A tryptophan sits on a helix of this HNH endonuclease, with aspartates and a loop histidine for neighbours. That patch is part of the site addressed here by an antibody Fv.

Target sequence: MSANAPQGGHVARSAAMLCQDPAFRLYLDRRRRHKLQLDESQLPDGTHSEQDARDWLCAACNIRSRAELDHDYEAERTFRQVRNRFNRWRAKQRGQA

Starting antibody: VH: QVQLQQWGAGLLKPSETLSLTCAVYGGSVRSGVWSWIRQPPGKGLEWIGEILFAGITKYNPSLKSRVTMSVDTSKNQFSLKVSSVTAADTAVYFCARRSLYTNEIGVWGKGTTVTVSS VL: QSVLTQPPSASGTPGQRVSISCSGSSSNIGAGNVWWYQQLPGTAPKLLIFNNNRRPSGVPDRFSGSKSGTSASLAISGLRSEDEADYYCAAWDSSSGTNVFGTGTKVTVL

The predicted pose of the binder on its target:
Amino acid sequence: MSANAPQGGHVARSAAMLCQDPAFRLYLDRRRRHKLQLDESQLPDGTHSEQDARDWLCAACNIRSRAELDHDYEAERTFRQVRNRFNRWRAKQRGQA
Amino acid sequence: QVQLQQWGAGLLKPSETLSLTCAVYGGSVRSGVWSWIRQPPGKGLEWIGEILFAGITKYNPSLKSRVTMSVDTSKNQFSLKVSSVTAADTAVYFCARRSLYTNEIGVWGKGTTVTVSS
Amino acid sequence: QSVLTQPPSASGTPGQRVSISCSGSSSNIGAGNVWWYQQLPGTAPKLLIFNNNRRPSGVPDRFSGSKSGTSASLAISGLRSEDEADYYCAAWDSSSGTNVFGTGTKVTVL
């Protein structure tokens, strides 16, 4: 925890829960495989820890900590877009189109 | 907390192959990008290269022809080899972990001193 | 290999403020974050500042970082004898796709 960092609230807690979610970390595994143009034997599932998910999310939202999500409107908007894309992906994994 | 422990032969003759190993504790070699960085006596840090556990590598162009890195997932370790060493390869060699997404190098091994005799 | 330029040395007496510059380019410092490492004699580098100006847990607030354009700066206020070490800046260089390190600065406490 950094001194002088803004205190997190509801959105930061939602982001923390997302980073802990095994389904989200699986989503990131498969995104990385696709981006690197690798197959499952080269880059299998299970390569993202909670910390890797946090790092990914902070990079995607252009923030240094998830606590900023409650205080940066554009970062929060991006976070909601990420969560929406993940939820659509998860629905497709359960067989919905 | 990821911790790194490294080892290897410290005294080499010219033309031999340097071989160092780094073990990962408190985390998985599958998570992160694994780097080697060296520091000649009295000089600064020189990035040697990095490897993802799947075998994807990137090497410093000045060393690329002599450097090979590998990962052993069963032992949770990664390794460095530098062939055809000379006195210019005398340095302390560090293993380190880089975050794939933030690019931060946040964890370092304690270093292994390698001396190439003249 | 790209390198970030630092002064080779800096010095101060206990209690003084010492600043270390780090000069890079648009492809590294100008494009992203800067890290600072402290290397005590005979030890591995230790992360001192991340993301330009953030301190990890356990790093005293007398260490501070800043970034402007293609340059960065580390400041040590209230200098103590234990701060005598080598200091390196680092950044990701987008043109080479690697981390690049500064040339290093030896801080001496007089």
């Amino acid at each position: 925890m950094s001194a002088n960092a803004p205190q997190g609230g509801h959105v930061a807690r939602s982001a923390a829960m997302l980073c802990q979610d095994p389904a989200f970390r699986l989503y990131l595994d498969r995104r990385r495989r696709h981006k690197l143009q690798l197959d499952e034997s080269q880059l299998p599932d299970g390569t993202h820890s909670e910390q890797d998910a946090r790092d990914w999310l902070c990079a995607a939202c252009n923030i240094r900590s998830r606590a900023e999500l409650d205080h940066d409107y554009e970062a929060e908007r991006t976070f909601r877009q990420v969560r929406n894309r993940f939820n659509r992906w998860r629905a497709k994994q359960r067989g919905q189109a | 907390q990821v911790q790194l422990q490294q080892w290897g032969a410290g005294l080499l003759k010219p033309s031999e192959t340097l071989s160092l190993t780094c073990a990962v504790y408190g985390g998985s070699v599958r998570s992160g990008v694994w780097s080697w960085i060296r520091q000649p006596p009295g000089k600064g840090l020189e990035w040697i290269g990095e490897i993802l556990f799947a075998g994807i590598t990137k090497y410093n162009p000045s060393l690329k022809s002599r450097v090979t890195m590998s990962v052993d997932t069963s032992k949770n370790q990664f390794s460095l080899k530098v062939s055809s060493v000379t006195a210019a390869d005398t340095a302390v060699y560090f293993c380190a972990r880089r975050s794939l997404y933030t690019n931060e190098i946040g964890v370092w091994g304690k270093g292994t001193t390698v001396t190439v005799s003249s | 290999q790209s390198v970030l330029t630092q002064p080779p040395s800096a010095s101060g007496t206990p209690g003084q403020r010492v600043s270390i510059s780090c000069s890079g380019s648009s492809s590294n410092i100008g494009a992203g974050n800067v890290w600072w490492y402290q290397q005590l004699p005979g030890t591995a580098p230790k992360l001192l500042i991340f993301n330009n100006n953030r301190r990890p847990s356990g790093v005293p607030d007398r260490f501070s970082g800043s970034k402007s354009g293609t340059s960065a700066s580390l400041a040590i206020s209230g200098l103590r004898s234990e701060d005598e070490a080598d200091y390196y800046c680092a950044a990701w260089d987008s043109s080479s796709g690697t981390n690049v390190f500064g040339t290093g600065t030896k801080v001496t406490v007089l």

Every structure and outcome below is computed, and none is measured. HC and LC mark the antibody's heavy and light chains, each numbered sequentially rather than by an antibody scheme. Residues without a chain label belong to the target. Each variant builds on the working design, the best so far, and its mutations carry forward only if it does better.

The first variant combines HC Arg30→Ala with HC Tyr101→Glu. The arginine, in CDR-H1, grazes Pro44 and Thr47. The tyrosine, in CDR-H3, hydrogen-bonds to His48 and rests against His48, Asp55 and Trp56. The predicted effect on binding is negative. No reliable pose emerges. Trading a ring for a negative charge beside Asp55 is a plausible cause, though the mutations are not separated.

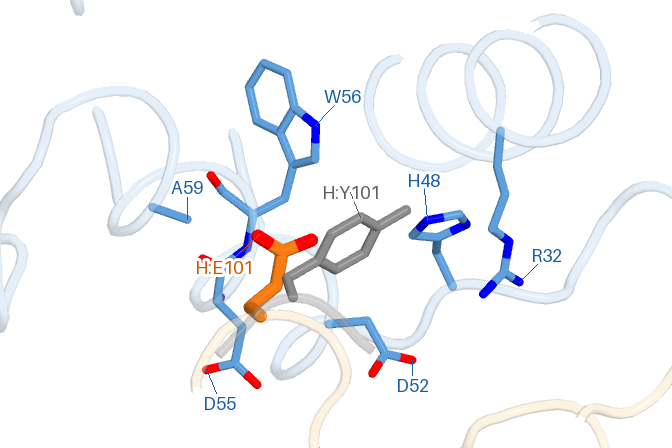
HC Tyr101→Glu overlaid on the earlier pose, with the old side chain gray, the new one orange, and target residues including His48, Asp55 and Trp56 blue. These views use one predicted model apiece and draw its polar contacts as dashes; the text goes by what most predictions agree on, which may be fewer bonds.

HC Arg97→Glu and LC Arg54→His replace a CDR-H3 arginine salt-bridged to Asp52 and a CDR-L2 arginine lying against Arg64. The computed verdict is that binding worsens. The new contacts are uncertain, but the glutamate may repel Asp52, and the histidine could also contribute.

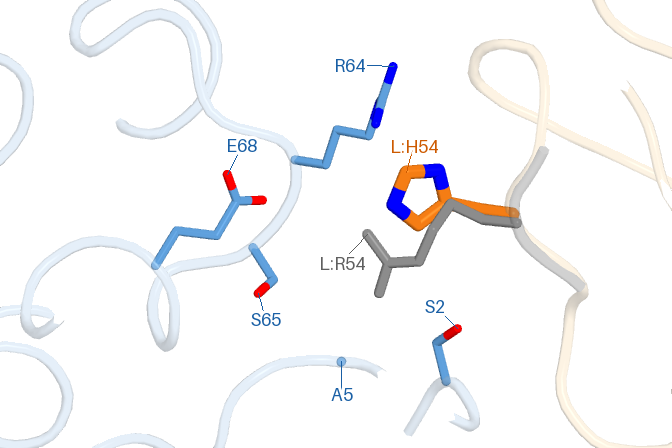
LC Arg54→His overlaid on the earlier pose, near target Arg64, Ser65 and Glu68.

HC Arg97→Tyr changes only the partner of Asp52, this time to a neutral aromatic. The modelled interaction is weaker than the working design's. The antibody cannot be placed with confidence, and the likely cost is the positive charge that complemented the aspartate.

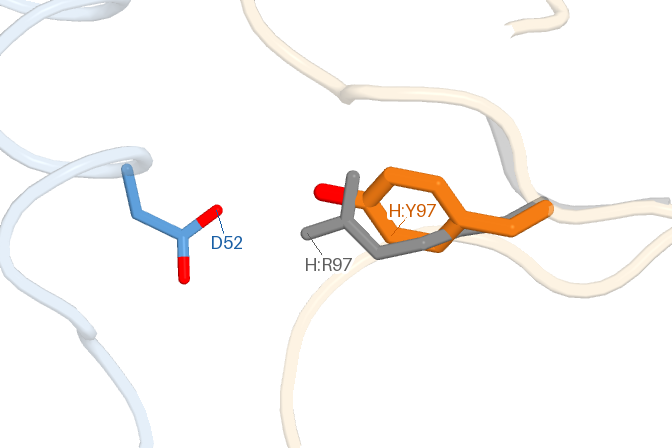
HC Arg97→Tyr overlaid on the earlier pose, beside target Asp52.

HC Arg30→Ile comes paired with HC Phe53→Met in CDR-H2. Both old residues meet Pro44 and Thr47 on a target loop, the arginine lightly and the phenylalanine closely. With this pair, the target is expected to be held more tightly. The methionine nestles against Leu43 and Pro44, the isoleucine skims Asp45, Gly46 and Thr47, and HC Ser31 gains a hydrogen bond to the Thr47 backbone. Aliphatic side chains may follow this loop better, though neither earns the credit alone. Both enter the working design.

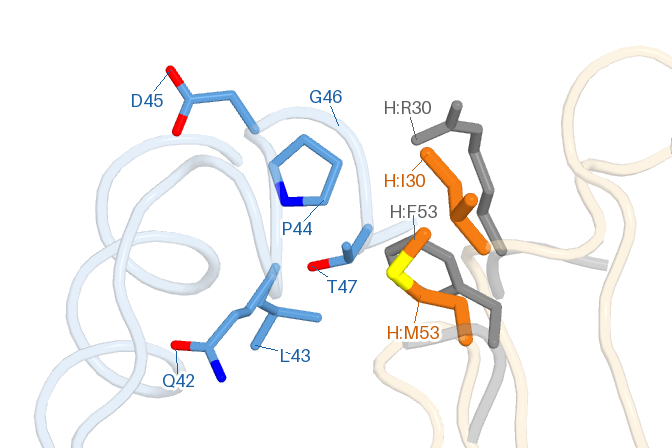
HC Phe53→Met and HC Arg30→Ile along the target loop from Gln42 to Thr47.

HC Ile30→Val trims a carbon from the side chain that skims Asp45, Gly46 and Thr47. Its effect on predicted binding is negative. Valine brushes only Thr47, and although HC Ala54 settles against Gln42, the shorter reach along the loop may matter more.

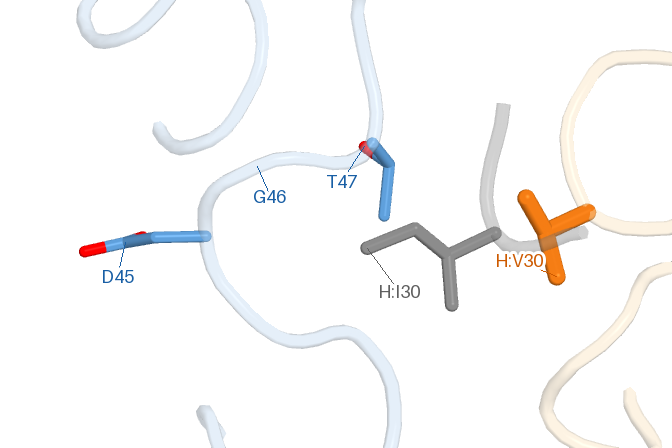
HC Ile30→Val beside target Asp45, Gly46 and Thr47.

HC Tyr101→Ala removes the side chain that hydrogen-bonds to His48 and now lies among His48, Asp52, Asp55 and Trp56. Computed binding worsens sharply. There is no dependable pose, and a methyl group presumably replaces neither the ring's broad surface nor its hydroxyl.

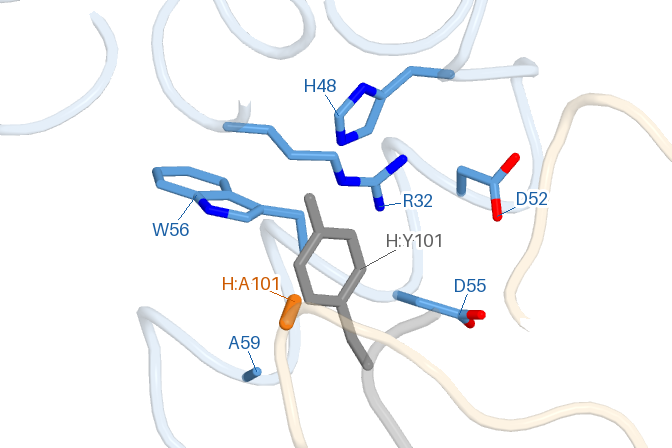
HC Tyr101→Ala among target His48, Asp52, Asp55 and Trp56.

HC Ala54→Ser adds a hydroxyl to a CDR-H2 residue in faint contact with Leu38, Gln42 and Leu43. The predicted interaction is far weaker than the working design's. With the pose unresolved, one can only infer that a larger, polar group fits poorly near those leucines.

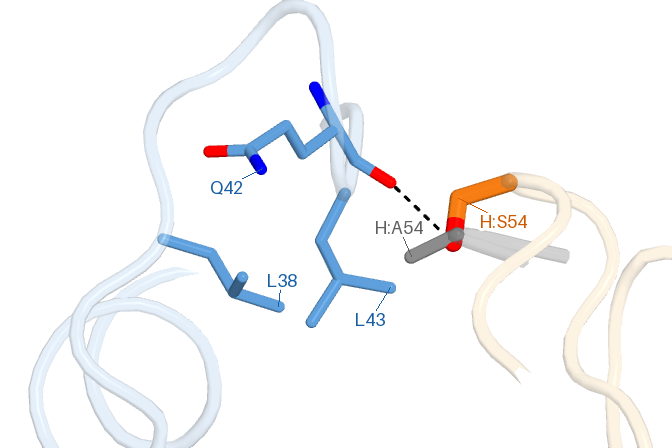
HC Ala54→Ser near target Leu38, Gln42 and Leu43.

HC Ile30→His and HC Ser31→Glu alter neighbours in CDR-H1, where the isoleucine skims the target loop and the serine bonds to the Thr47 backbone. With these changes, the target is expected to be held far more weakly. No trustworthy pose results. Glutamate may lose that bond and bring negative charge too near Asp52, but the histidine's share is unknown.

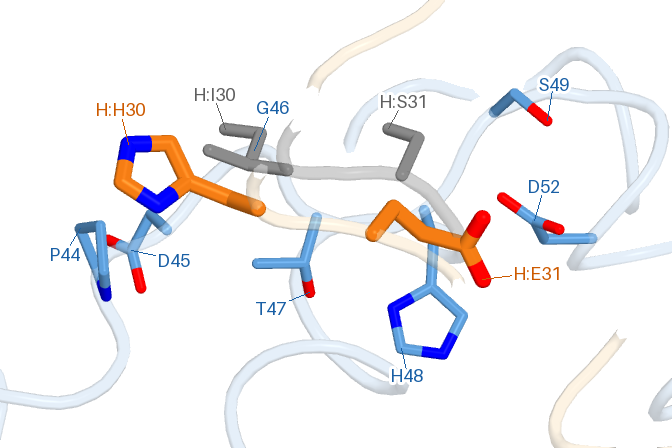
HC Ser31→Glu and HC Ile30→His overlaid on the earlier pose, near target Asp45, Gly46, Thr47 and Asp52.

HC Ile30→Ser and HC Ile56→Val shrink two lightly engaged residues, the first beside Asp45, Gly46 and Thr47, the second in CDR-H2 beside Leu36 and Leu38. The modelled effect on binding is negative. The geometry is uncertain, and lost hydrophobic surface at either position could be responsible.

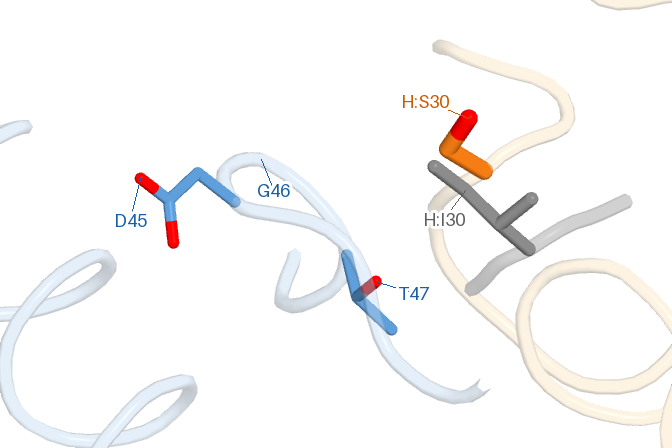
HC Ile30→Ser beside target Asp45, Gly46 and Thr47.

HC Leu52→Glu replaces a CDR-H2 leucine that just reaches Arg32 on a target helix. The computed verdict is that binding improves. The glutamate forms a salt bridge with Arg32, apparently turning a marginal contact into a useful charge pair. It joins the working design.

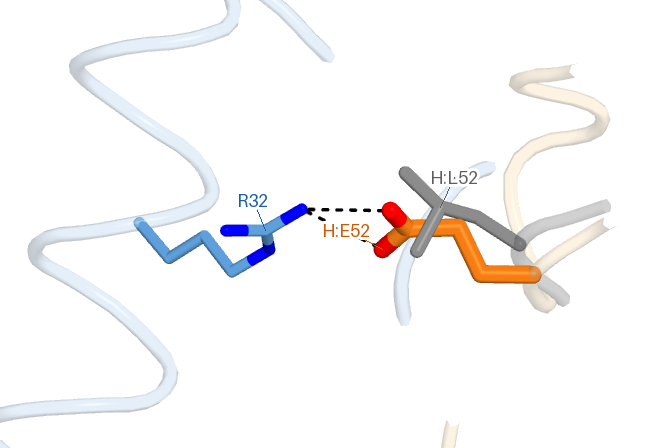
HC Leu52→Glu facing target Arg32.

HC Ser99→Ala, in CDR-H3, replaces a serine hydrogen-bonded to Asp55. The predicted interaction is stronger than the working design's. Alanine only grazes Asp55, while LC Arg54 comes to rest against Arg64. HC Met53 loses its packing with Leu43, HC Ile56 loses its own with Leu36, and HC Glu104 approaches the like-charged Asp55. These mixed changes do not explain the gain, but the alanine is kept.

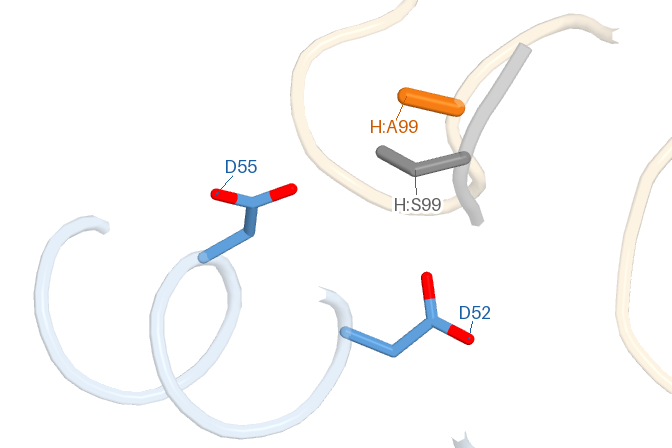
HC Ser99→Ala near target Asp52 and Asp55.

HC Ala54→Gly removes the methyl near Leu38, Gln42 and Leu43, while LC Asn99→Asp charges a CDR-L3 position with no lasting target contact. Together they are expected to hold the target far more weakly. Glycine brushes Leu38 and Gln42, HC Ile30 takes over from HC Met53 against Pro44, and HC Leu100 loses its packing with Arg32 and His48. That loosening may explain the drop, but it cannot be assigned to either mutation.

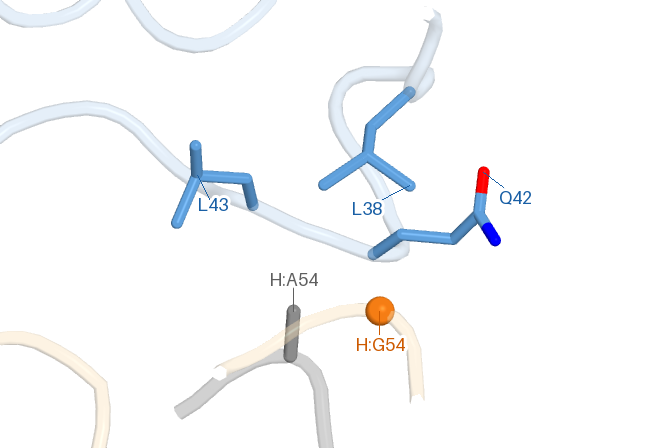
HC Ala54→Gly near target Leu38, Gln42 and Leu43.

HC Glu52→Asp shortens the salt-bridge partner of Arg32, and HC Leu100→Asp replaces the CDR-H3 leucine lying against Arg32 and His48. Predicted binding worsens greatly. No clear pose is found. The shorter acid may fall short of Arg32, or the leucine's nonpolar surface may be missed.

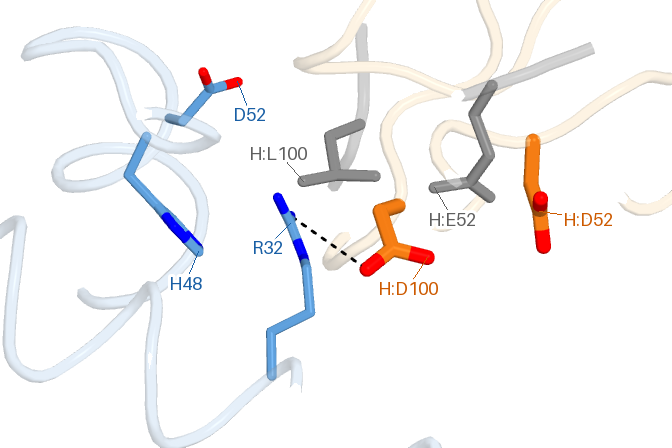
HC Leu100→Asp and HC Glu52→Asp near target Arg32, His48 and Asp52.

HC Tyr101→Met swaps the ring amid His48, Asp52, Asp55 and Trp56 for a flexible chain, and LC Asn53→Trp replaces a CDR-L2 residue hydrogen-bonded to Arg64. The modelled interaction is much weaker than the working design's. Its contacts cannot be read reliably, though both mutations probably sacrifice hydrogen bonds and disturb the fit.

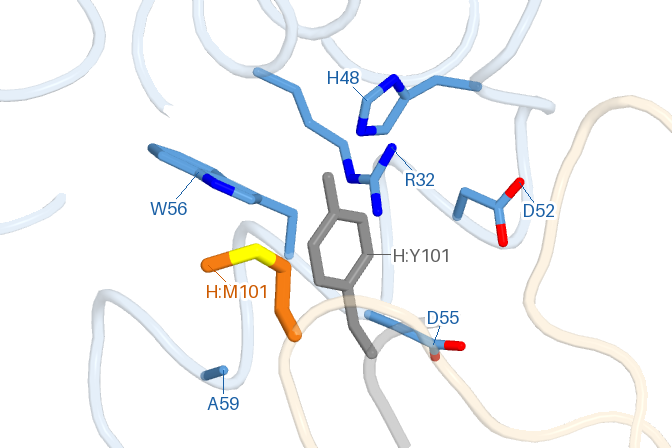
HC Tyr101→Met among target His48, Asp52, Asp55 and Trp56.

HC Tyr101→Val puts a short, branched side chain in place of the same ring. With valine, the target is expected to be held more weakly. It still meets Asp55 and Trp56 but gives up His48 and Asp52. New packing of HC Ile56 with Leu38 and HC Leu100 with Asp52 apparently cannot compensate, even with HC Glu104 clear of Asp55.

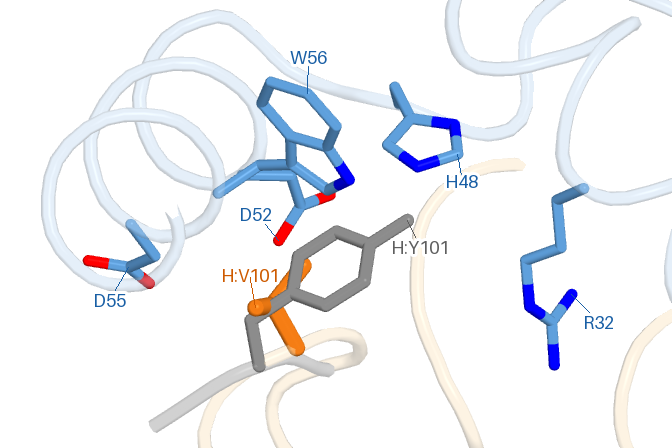
HC Tyr101→Val among target His48, Asp52, Asp55 and Trp56.

HC Ala54→Gly returns, now with LC Asn53→Asp. The alanine lightly contacts Leu38, Gln42 and Leu43, and the asparagine hydrogen-bonds to Arg64. The predicted effect on binding is positive, and both are kept. Glycine makes a backbone-to-backbone hydrogen bond with Gln42, and aspartate forms a salt bridge with Arg64. HC Met53 regains Leu43, HC Ile56 regains Leu36, and HC Glu104 leaves Asp55. Since the glycine also appears in a much poorer variant, the salt bridge is a tempting explanation, but neither mutation is tested alone.

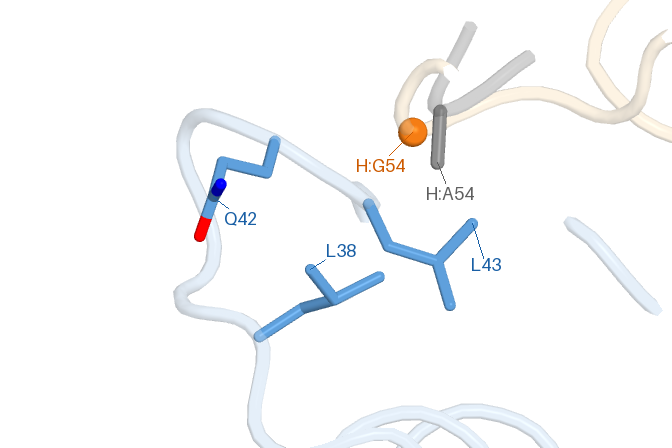
HC Ala54→Gly beside target Leu38, Gln42 and Leu43.

This variant is the best overall, carrying HC Arg30→Ile, HC Leu52→Glu, HC Phe53→Met, HC Ala54→Gly, HC Ser99→Ala and LC Asn53→Asp. Its predicted binding is far better than the starting antibody's, with moderate confidence in the modelled interface.

Final antibody: VH: QVQLQQWGAGLLKPSETLSLTCAVYGGSVISGVWSWIRQPPGKGLEWIGEIEMGGITKYNPSLKSRVTMSVDTSKNQFSLKVSSVTAADTAVYFCARRALYTNEIGVWGKGTTVTVSS VL: QSVLTQPPSASGTPGQRVSISCSGSSSNIGAGNVWWYQQLPGTAPKLLIFNNDRRPSGVPDRFSGSKSGTSASLAISGLRSEDEADYYCAAWDSSSGTNVFGTGTKVTVL

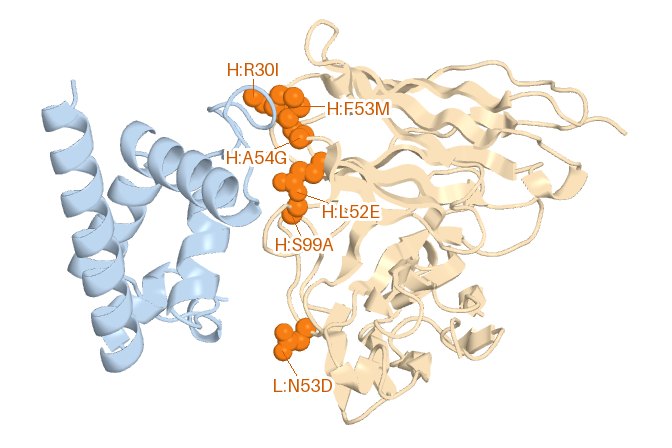
The whole final complex, with the target pale blue, the antibody pale orange and side chains that differ from the start as orange spheres.

The predictions favor a tyrosine at HC 101, bonding to His48 and spreading across Asp52, Asp55 and Trp56. Every variant that replaces it fares worse. Beside it, HC Leu100 covers Arg32 and His48, and HC Thr102 hydrogen-bonds to Asp55. They also favor acids facing the target's arginines: glutamate at HC 52 for Arg32 and, less certainly, aspartate at LC 53 for Arg64. HC Arg97 looks worth keeping, although its early salt bridge is not among the final contacts.

Along the stretch from Leu36 to Thr47, the favored design uses hydrophobic HC Ile30, HC Met53 and HC Ile56, with small HC Ser31 and HC Gly54 bonding to the target's backbone. At HC 99, alanine is preferred to serine. The predictions argue against shortening HC Ile30 or placing serine at HC 54 and, on the evidence of paired mutations, against acids at HC 31, 97, 100 or 101, near the target's own Asp52 and Asp55.